# Antibody Fv designs against a Pseudomonadota peroxiredoxin

The target was a peroxiredoxin from Pseudomonadota.

Target sequence: MPGVRGLTIVVASTDAERFGSACTLASAHAALGGRTRLYLHDAAVRVLTAEHRLLATAQELGVAVIACQTGLAAQGVALPAGTEGGGMVSLLADLGDDRLIVV

Starting Fv, with heavy (HC) and light (LC) chains each numbered sequentially: VH: EVQLQESGAELMKPGASVKISCKATGYSDDVFRIEWIKQRPGHSLEWIGEIFLLFNTTYYNEKVKGKVTFTADASSNTAYMQLSSLTSEDSAVYYCARRRISGYYWGQGTTLTVSS VL: DIELTQSPATLSVTPGDSVSLSCRASQSVKFYLHWYQQKSHESPRLLIKYATTSMSGIPSRFSGSGSGTDFTLSINSVETEDFGVYFCQQTYDTVRTFGGGTKLDIK

Co-folded model of the target and the binder:
Amino acid sequence: MPGVRGLTIVVASTDAERFGSACTLASAHAALGGRTRLYLHDAAVRVLTAEHRLLATAQELGVAVIACQTGLAAQGVALPAGTEGGGMVSLLADLGDDRLIVV
Amino acid sequence: EVQLQESGAELMKPGASVKISCKATGYSDDVFRIEWIKQRPGHSLEWIGEIFLLFNTTYYNEKVKGKVTFTADASSNTAYMQLSSLTSEDSAVYYCARRRISGYYWGQGTTLTVSS
Amino acid sequence: DIELTQSPATLSVTPGDSVSLSCRASQSVKFYLHWYQQKSHESPRLLIKYATTSMSGIPSRFSGSGSGTDFTLSINSVETEDFGVYFCQQTYDTVRTFGGGTKLDIK
């Protein structure tokens, strides 16, 4: 438990299989007690338009889901309850010692 | 509808061990995750930790380190919490719970009384 | 651990009164704050998730507000079925914690 570095995952793709893998990774890291953030970049915010079982599981485990504000506006997507609004600059400002990966 | 059924009330002596069960019914889901919560009489709720079978992981509140062990049986959709070296401070109602997108489902609670 | 302080500890009211229950966190939990009702001899019931989102089936007289460190559960025109204990919970941190509770009693 001590020494589990945080993990920030940037979802840069709209590919369904890659998104599912990102959610699974986020859930596994959160289950180990690690700080976990899942950032939906640009068009990836469209995953919020429908229910997604793996995303719901990640959120239940405490994964912070952050949606790109400019992406939400561009895609006409409203920010759902339980999802943070943000951007890449604020994401990086709060990164700390997290590992950062792009999927 | 999700239902969580806990085992019956327990009367135990100090120093003993007890195992409380929590059986989940009313849905099919390959993700099995159960949280455990303690409530002493007249006190607030205390989160004990959770077991998550998909990743075979457990997480315990530091305050219960060494007191509690979680296990589960996926074939029967049953989670277990074992408490060891019982003292009067362990007298409480113990809830199991499952958080889902549709709601947060709680068992009925198992009352544990530890007295000499 | 993130400490949640609820006030008042007890609130005595007459049915029809409107009340506000406070929950204050020792550090920001953003919106990861939830409200529960517990009636005597029952398990807790989730009323409000993520500070402001009412669960399905919860009467509209219940509402949540706040973010960061200061949160409020409001009950507009209390009914007799509302008496019980109300808890807040944060899920911002891996170790989830509850407030000490506010008991809502009939005057």
């Amino acid at each position: 438990m001590p020494g589990v570095r945080g993990l920030t995952i940037v979802v840069a793709s709209t590919d369904a299989e890659r998104f599912g893998s990102a959610c699974t990774l986020a859930s596994a890291h959160a289950a180990l007690g690690g700080r976990t953030r899942l950032y939906l970049h640009d068009a990836a915010v469209r995953v919020l338009t429908a229910e997604h079982r793996l995303l719901a599981t990640a959120q239940e485990l405490g994964v912070a889901v952050i949606a790109c504000q400019t992406g939400l506006a561009a895609q006409g997507v409203a920010l759902p309850a339980g999802t943070e609004g943000g951007g890449m600059v604020s994401l990086l400002a709060d990164l700390g010692d997290d590992r950062l990966i792009v999927v | 509808e999700v239902q969580l059924q806990e085992s019956g009330a327990e009367l135990m002596k100090p120093g003993a061990s007890v195992k409380i069960s929590c059986k989940a019914t009313g849905y099919s889901d390959d993700v099995f995750r159960i949280e455990w919560i303690k409530q002493r009489p007249g006190h607030s709720l205390e989160w004990i930790g959770e077991i998550f079978l998909l990743f075979n992981t457990t997480y315990y509140n530091e305050k219960v380190k060494g007191k509690v062990t979680f296990t589960a049986d996926a074939s029967s959709n049953t989670a277990y919490m074992q408490l060891s070296s019982l003292t009067s401070e362990d007298s409480a109602v113990y809830y199991c719970a499952r958080r889902r997108i549709s709601g947060y489902y709680w068992g009925q609670g198992t009352t544990l009384t530890v007295s000499s | 651990d993130i400490e949640l302080t609820q006030s008042p500890a007890t609130l005595s009211v007459t049915p029809g009164d409107s009340v506000s229950l406070s929950c204050r966190a020792s550090q920001s939990v953003k919106f990861y704050l939830h409200w529960y009702q517990q009636k005597s001899h029952e398990s807790p019931r989730l009323l409000i998730k993520y500070a402001t989102t009412s669960m399905s089936g919860i009467p509209s007289r219940f509402s949540g507000s706040g973010s960061g460190t200061d949160f409020t559960l409001s009950i507009n025109s209390v009914e007799t079925e509302d008496f019980g204990v109300y808890f807040c919970q944060q899920t911002y941190d891996t170790v989830r914690t509850f407030g000490g509770g506010t008991k809502l009693d009939i005057k």

All structures and outcomes here were computed predictions, and none was measured at the bench.

Step 1. LC K30->R was predicted to weaken binding severely. The lysine, in CDR-L1, had formed a salt bridge with E84 on a target strand. Arginine kept the positive charge, yet the variant could not be placed on the target with confidence. Charge alone therefore seemed insufficient here, and the starting design remained the incumbent.

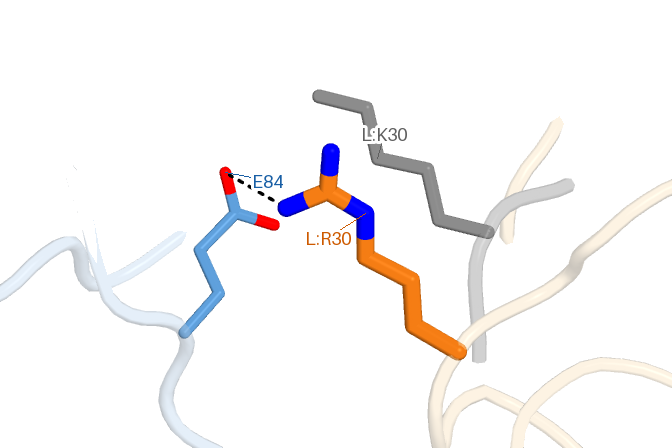
LC K30->R near target E84, with the old side chain in gray, the new one in orange and target residues in blue. Throughout, dashed lines are the polar contacts of just the one model drawn; the text follows the consensus of the predictions, so the two can differ.

Step 2. LC Y50->R came out far behind in the prediction and was dropped. This CDR-L2 tyrosine had rested against G82 in a target loop, and the variant had no reliable pose. Glycine leaves the backbone exposed, a surface that a flat ring may cover better than a flexible, charged side chain.

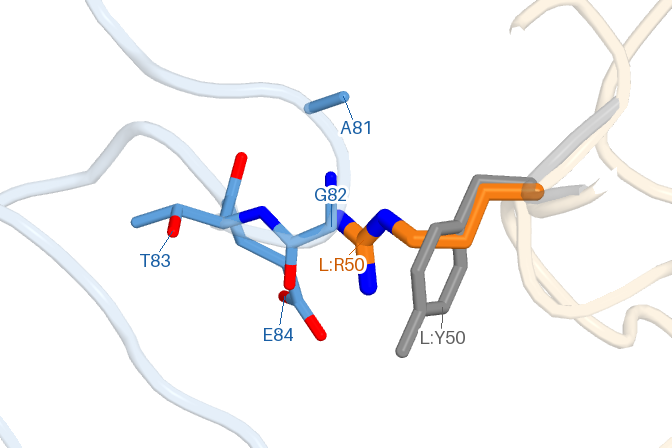
LC Y50->R, laid onto the incumbent's pose, with target A81, G82, T83 and E84.

Step 3. HC T58->S + HC Y59->V + HC I101->K was predicted to strengthen binding and became the incumbent. In CDR-H2, T58 had grazed target M1 and Y59 had packed against it, whereas neither replacement held a steady contact. In CDR-H3, I101 had packed on target A56 and made a backbone hydrogen bond to target E60, while K101 only brushed target E51 and E60. A positive charge near these glutamates may have helped, but the contacts did not explain the gain, and no single mutation could be credited.

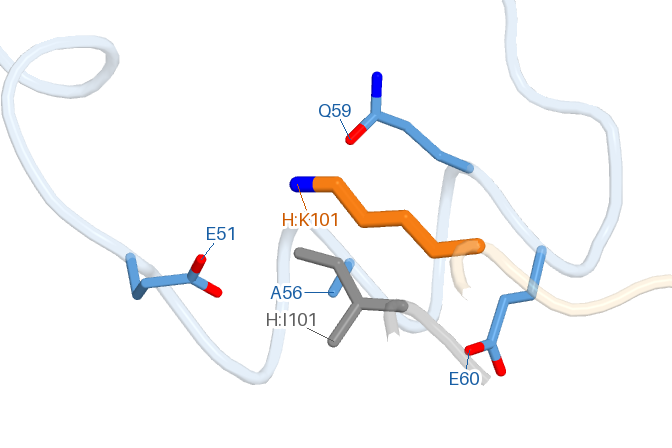
HC I101->K with target E51, A56, Q59 and E60.

Step 4. HC V59->Y was predicted to be strongly deleterious, so the valine stayed. Although V59 had no persistent target contact, restoring the original tyrosine left no dependable pose. The starting design had accommodated that same ring, which suggested that its fit depended on the other mutations from step 3.

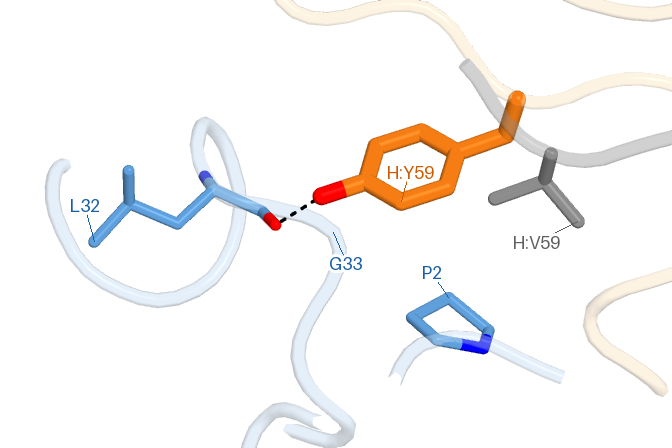
HC V59->Y with target P2, L32 and G33.

Step 5. HC F32->Y + HC F55->I + LC Y32->F was expected to be a much weaker binder and was discarded. HC F32, in CDR-H1, had packed on target T57 and L61, and HC F55, in CDR-H2, on target A31. LC Y32, in CDR-L1, had both packed against target E84 and hydrogen-bonded to it. The variant's placement was uncertain. Losing the LC tyrosine's hydroxyl was a plausible cause, but so was adding a hydroxyl or removing a ring at the HC contacts.

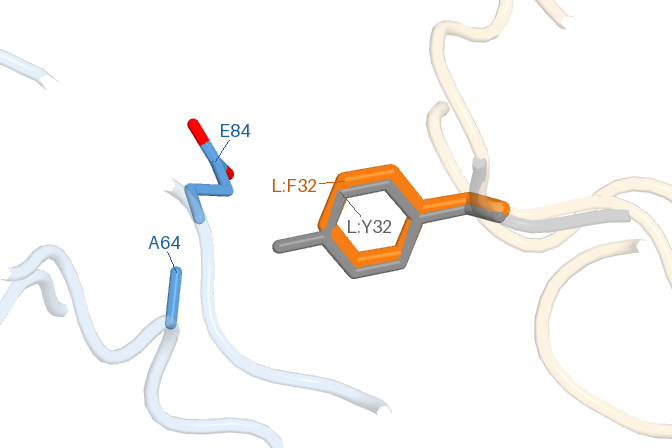
LC Y32->F, laid onto the incumbent's pose, with target A64 and E84.

Step 6. LC Y32->D was predicted to bind far worse, yielded no credible complex and was not kept. Aspartate removed the ring and hydroxyl that had engaged target E84, and would have put a negative charge near that glutamate. Both replacements tried here lacked the tyrosine's hydrogen-bond donor, consistent with that bond mattering, though neither isolated its contribution.

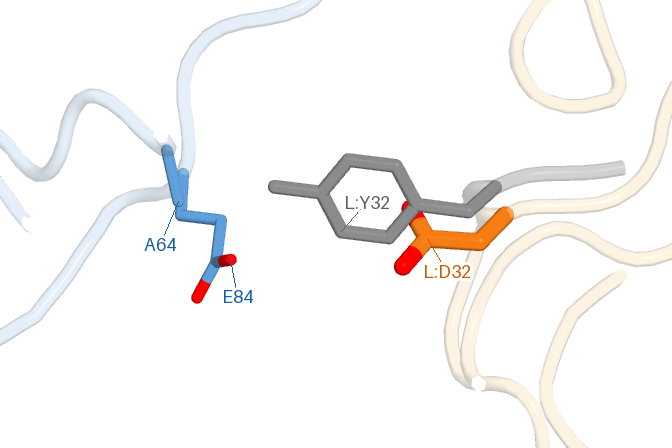
LC Y32->D, laid onto the incumbent's pose, with target A64 and E84.

Step 7. HC R99->P was predicted to be neutral, and the incumbent stood. Arginine and proline alike made only glancing contact with target E60 from CDR-H3. Elsewhere, HC R100 lost its salt bridge to E60 and LC T53 lost its packing on target A81. Neither those contacts nor the R99 side chain appeared essential in this design.

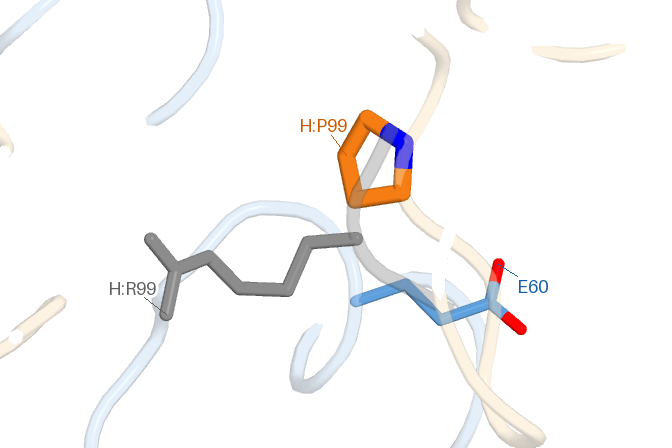
HC R99->P with target E60.

Step 8. HC R33->D came out behind in the prediction and was rejected. The CDR-H1 arginine had hydrogen-bonded to the backbone of E60 and L61 on a target helix and had packed against L61. Aspartate lost these contacts and brought a like charge close to E60. The pose shifted, adding packing of HC K101 on target E51, LC K30 on target E84 and LC T94 on target G33. These gains apparently could not offset the repulsion and lost contacts.

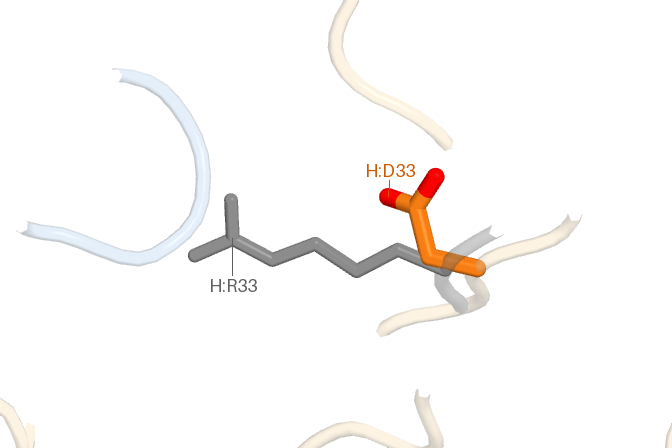
HC R33->D, with the incumbent laid onto the new pose and no target residue near enough to draw.

Step 9. LC Y50->V was predicted to weaken binding sharply and was set aside. The tyrosine's packing on target G82 gave way to an unreliable pose. With charged arginine and small, nonpolar valine both faring poorly, the likely requirement was the reach and flat face of the ring.

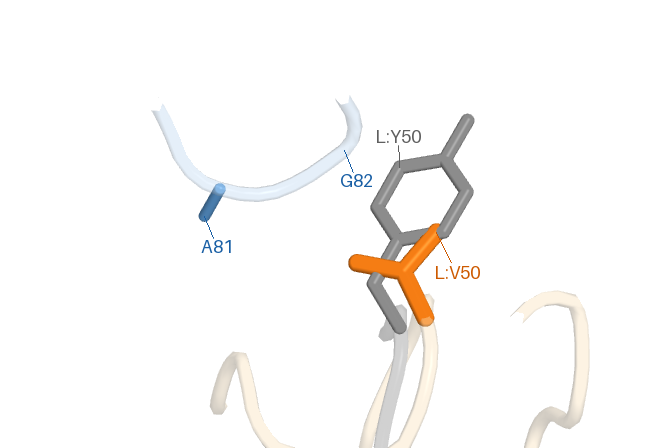
LC Y50->V with target A81 and G82.

Step 10. HC F52->L + HC R100->K + LC F31->N fell far behind in the prediction, leaving the incumbent in place. HC F52, in CDR-H2, had packed on target A31, and HC R100 had formed a salt bridge with target E60. LC F31, in CDR-L1, had lain across target G82, T83 and E84. No trustworthy pose emerged. Removing two aromatic rings may have cost too much packing, but the three effects could not be separated.

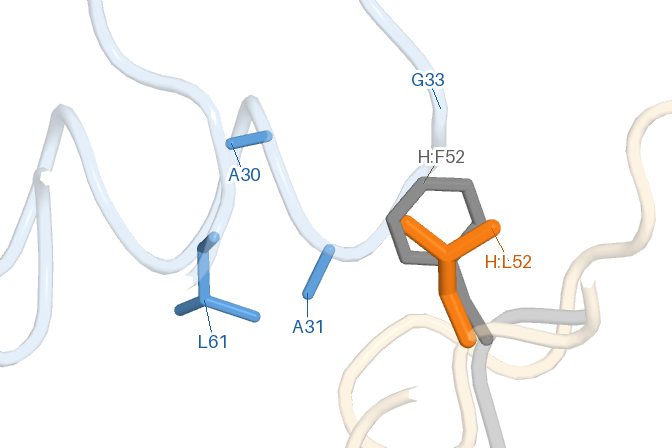
HC F52->L, laid onto the incumbent's pose, with target A30, A31, G33 and L61.

Step 11. LC F31->L made no appreciable difference to predicted binding and was not adopted. Leucine still packed on target G82 and E84, though no longer on T83. LC K30 gained packing on E84 while LC Y32 lost it. A sizeable hydrophobic side chain seemed to be enough here, even without a ring.

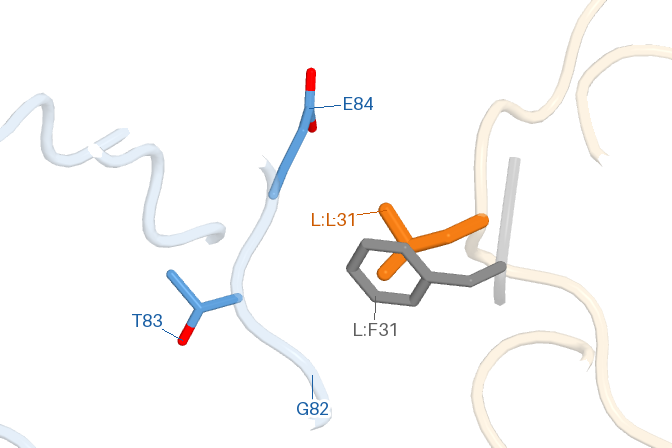
LC F31->L with target G82, T83 and E84.

Step 12. HC F55->Y was predicted to be beneficial and became the new incumbent. Phenylalanine had packed on target A31, and tyrosine kept that contact while also reaching target A28, about one helical turn away. Alanines leave a shallow surface on which a ring can lie, so broader coverage of the helix was the likely advantage. No hydrogen bond from the added hydroxyl was evident.

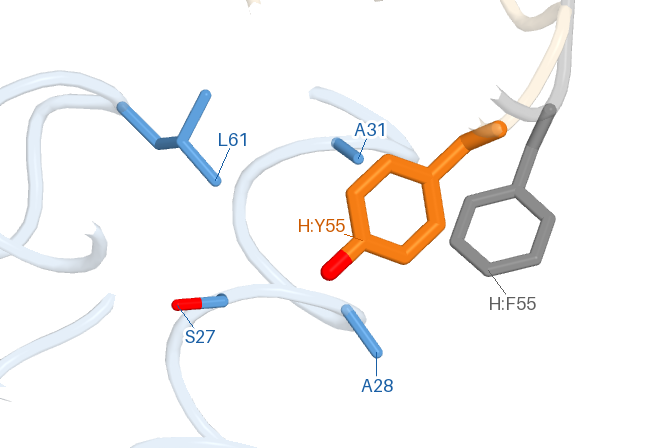
HC F55->Y, with the earlier binder laid onto the new pose, near target S27, A28, A31 and L61.

Step 13. LC Y92->D was expected to be a weaker binder and was not retained. The CDR-L3 tyrosine had only skimmed R35 in a target loop. Aspartate could in principle pair with that arginine, but it made no lasting target contact. So small a change in contacts did not readily explain the loss, and the ring may have been supporting the binder's own loops.

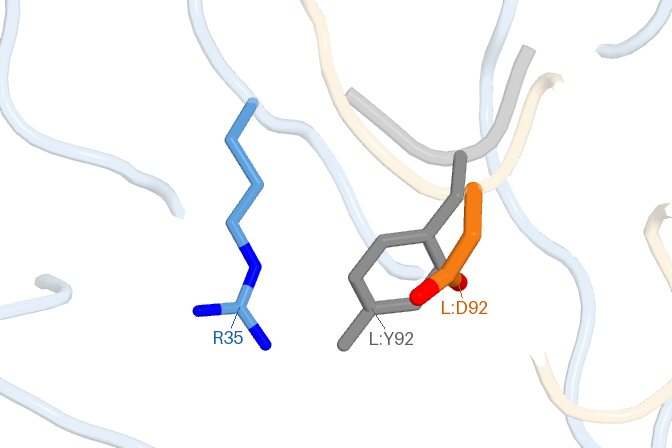
LC Y92->D with target R35.

Step 14. HC T57->K was predicted to bind worse, and the threonine was kept. From CDR-H2, it had hydrogen-bonded to the backbone of target A31, whereas lysine packed on target L32 instead. A short hydroxyl-bearing side chain probably suited this helix end better than a long, charged one.

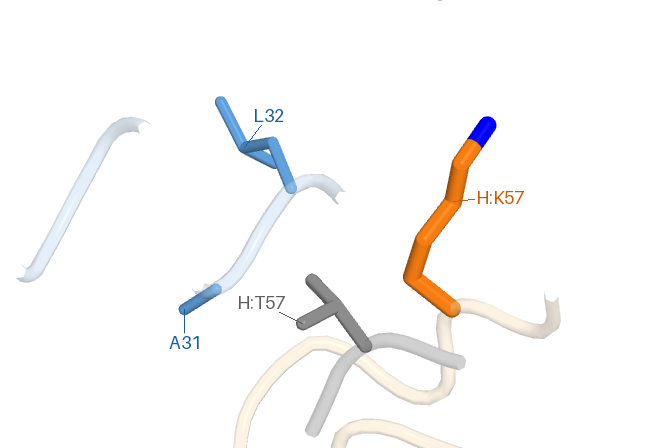
HC T57->K with target A31 and L32.

Step 15. HC R33->L came out ahead in the prediction and took over as the incumbent. Leucine gave up the arginine's hydrogen bonds to the backbone of target E60 and L61 but kept the packing on L61. HC R99 gained a hydrogen bond to the E60 backbone, while HC F52 lost its packing on target A30 and LC K30 lost a salt bridge with target D94. Taken with step 8, this suggested that the position benefited from nonpolar contact with L61 and needed no positive charge.

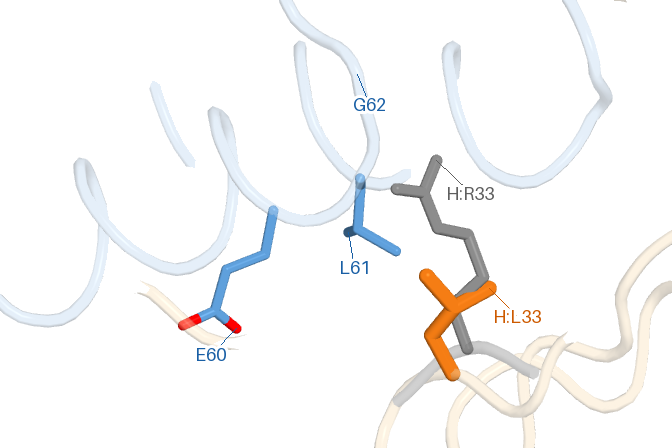
HC R33->L with target E60, L61 and G62.

Step 16. HC R99->M + LC K30->R + LC V95->Q was predicted to be highly deleterious and was abandoned. HC R99 had hydrogen-bonded to the backbone of target E60, LC K30 had packed and formed a salt bridge with target E84, and LC V95, in CDR-L3, had lightly touched target M1. The variant had no convincing pose. Step 1 made LC K30->R a suspect, but the other mutations could also have contributed.

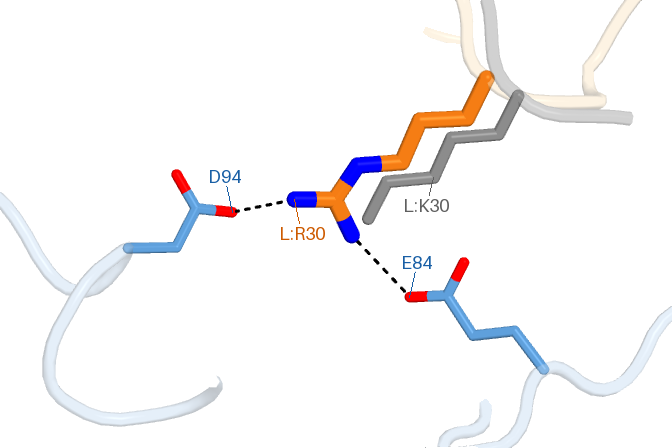
LC K30->R with target E84 and D94.

Step 17. LC K30->R, alone on the same incumbent, was predicted to bind much worse and was not carried forward. Arginine formed salt bridges with both target E84 and D94 but lacked the lysine's packing on E84. The contacts did not account for so large a loss, though the bulkier guanidinium group may have fitted poorly. An extra salt bridge was no guarantee of stronger predicted binding.

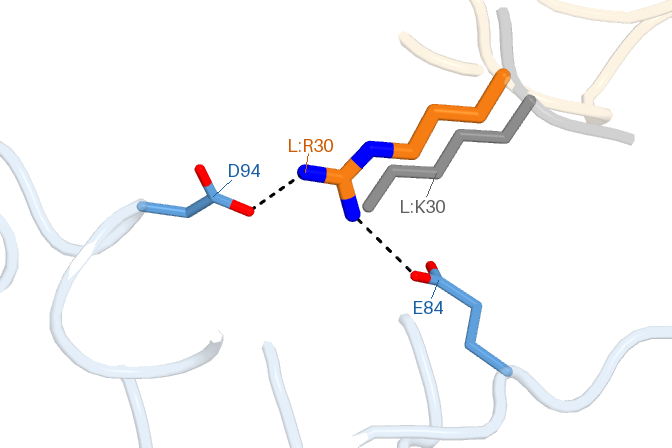
LC K30->R with target E84 and D94.

The best design was the incumbent from step 15, which came out far ahead of the start in the prediction and had a confidently modelled interface. It carried HC R33->L + HC F55->Y + HC T58->S + HC Y59->V + HC I101->K, with the LC unchanged.

Final sequence: VH: EVQLQESGAELMKPGASVKISCKATGYSDDVFLIEWIKQRPGHSLEWIGEIFLLYNTSVYNEKVKGKVTFTADASSNTAYMQLSSLTSEDSAVYYCARRRKSGYYWGQGTTLTVSS VL: DIELTQSPATLSVTPGDSVSLSCRASQSVKFYLHWYQQKSHESPRLLIKYATTSMSGIPSRFSGSGSGTDFTLSINSVETEDFGVYFCQQTYDTVRTFGGGTKLDIK

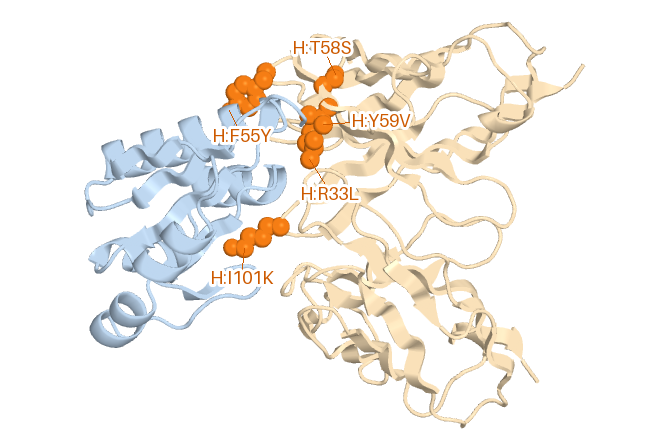
The final complex, with the target in pale blue, the binder in pale orange and side chains differing from the start as orange spheres.

On the target's helices, the predictions favored hydrophobic and aromatic cover: HC L33 on target L61, HC F52 on target A31 and L61, and HC Y55 across target S27, A28 and A31. They preferred the short hydroxyl of HC T57 at the A31 backbone, and a compact HC V59, which finally packed on target G33.

The acidic patch nearby was met by a basic CDR-H3. In the final model, HC R98 and R100 formed salt bridges with target E60, HC R99 hydrogen-bonded to its backbone, and HC K101 paired with target E51 while making a backbone hydrogen bond to E60. HC D30 paired with target R53. These charges were not individually shown to be necessary, and R99 had been replaceable in an earlier design.

Around target G82 to E84, the predictions favored the original LC residues: lysine at 30 and tyrosine at 32 for E84, tyrosine at 50 over G82, and a large hydrophobic residue at 31, where leucine matched phenylalanine. They argued against aspartate at HC 33 or LC 32, both near target glutamates, and against losing the rings at LC 50 or 92. They also disfavored lysine at HC 57, a return to tyrosine at HC 59, and the seemingly conservative arginine at LC 30.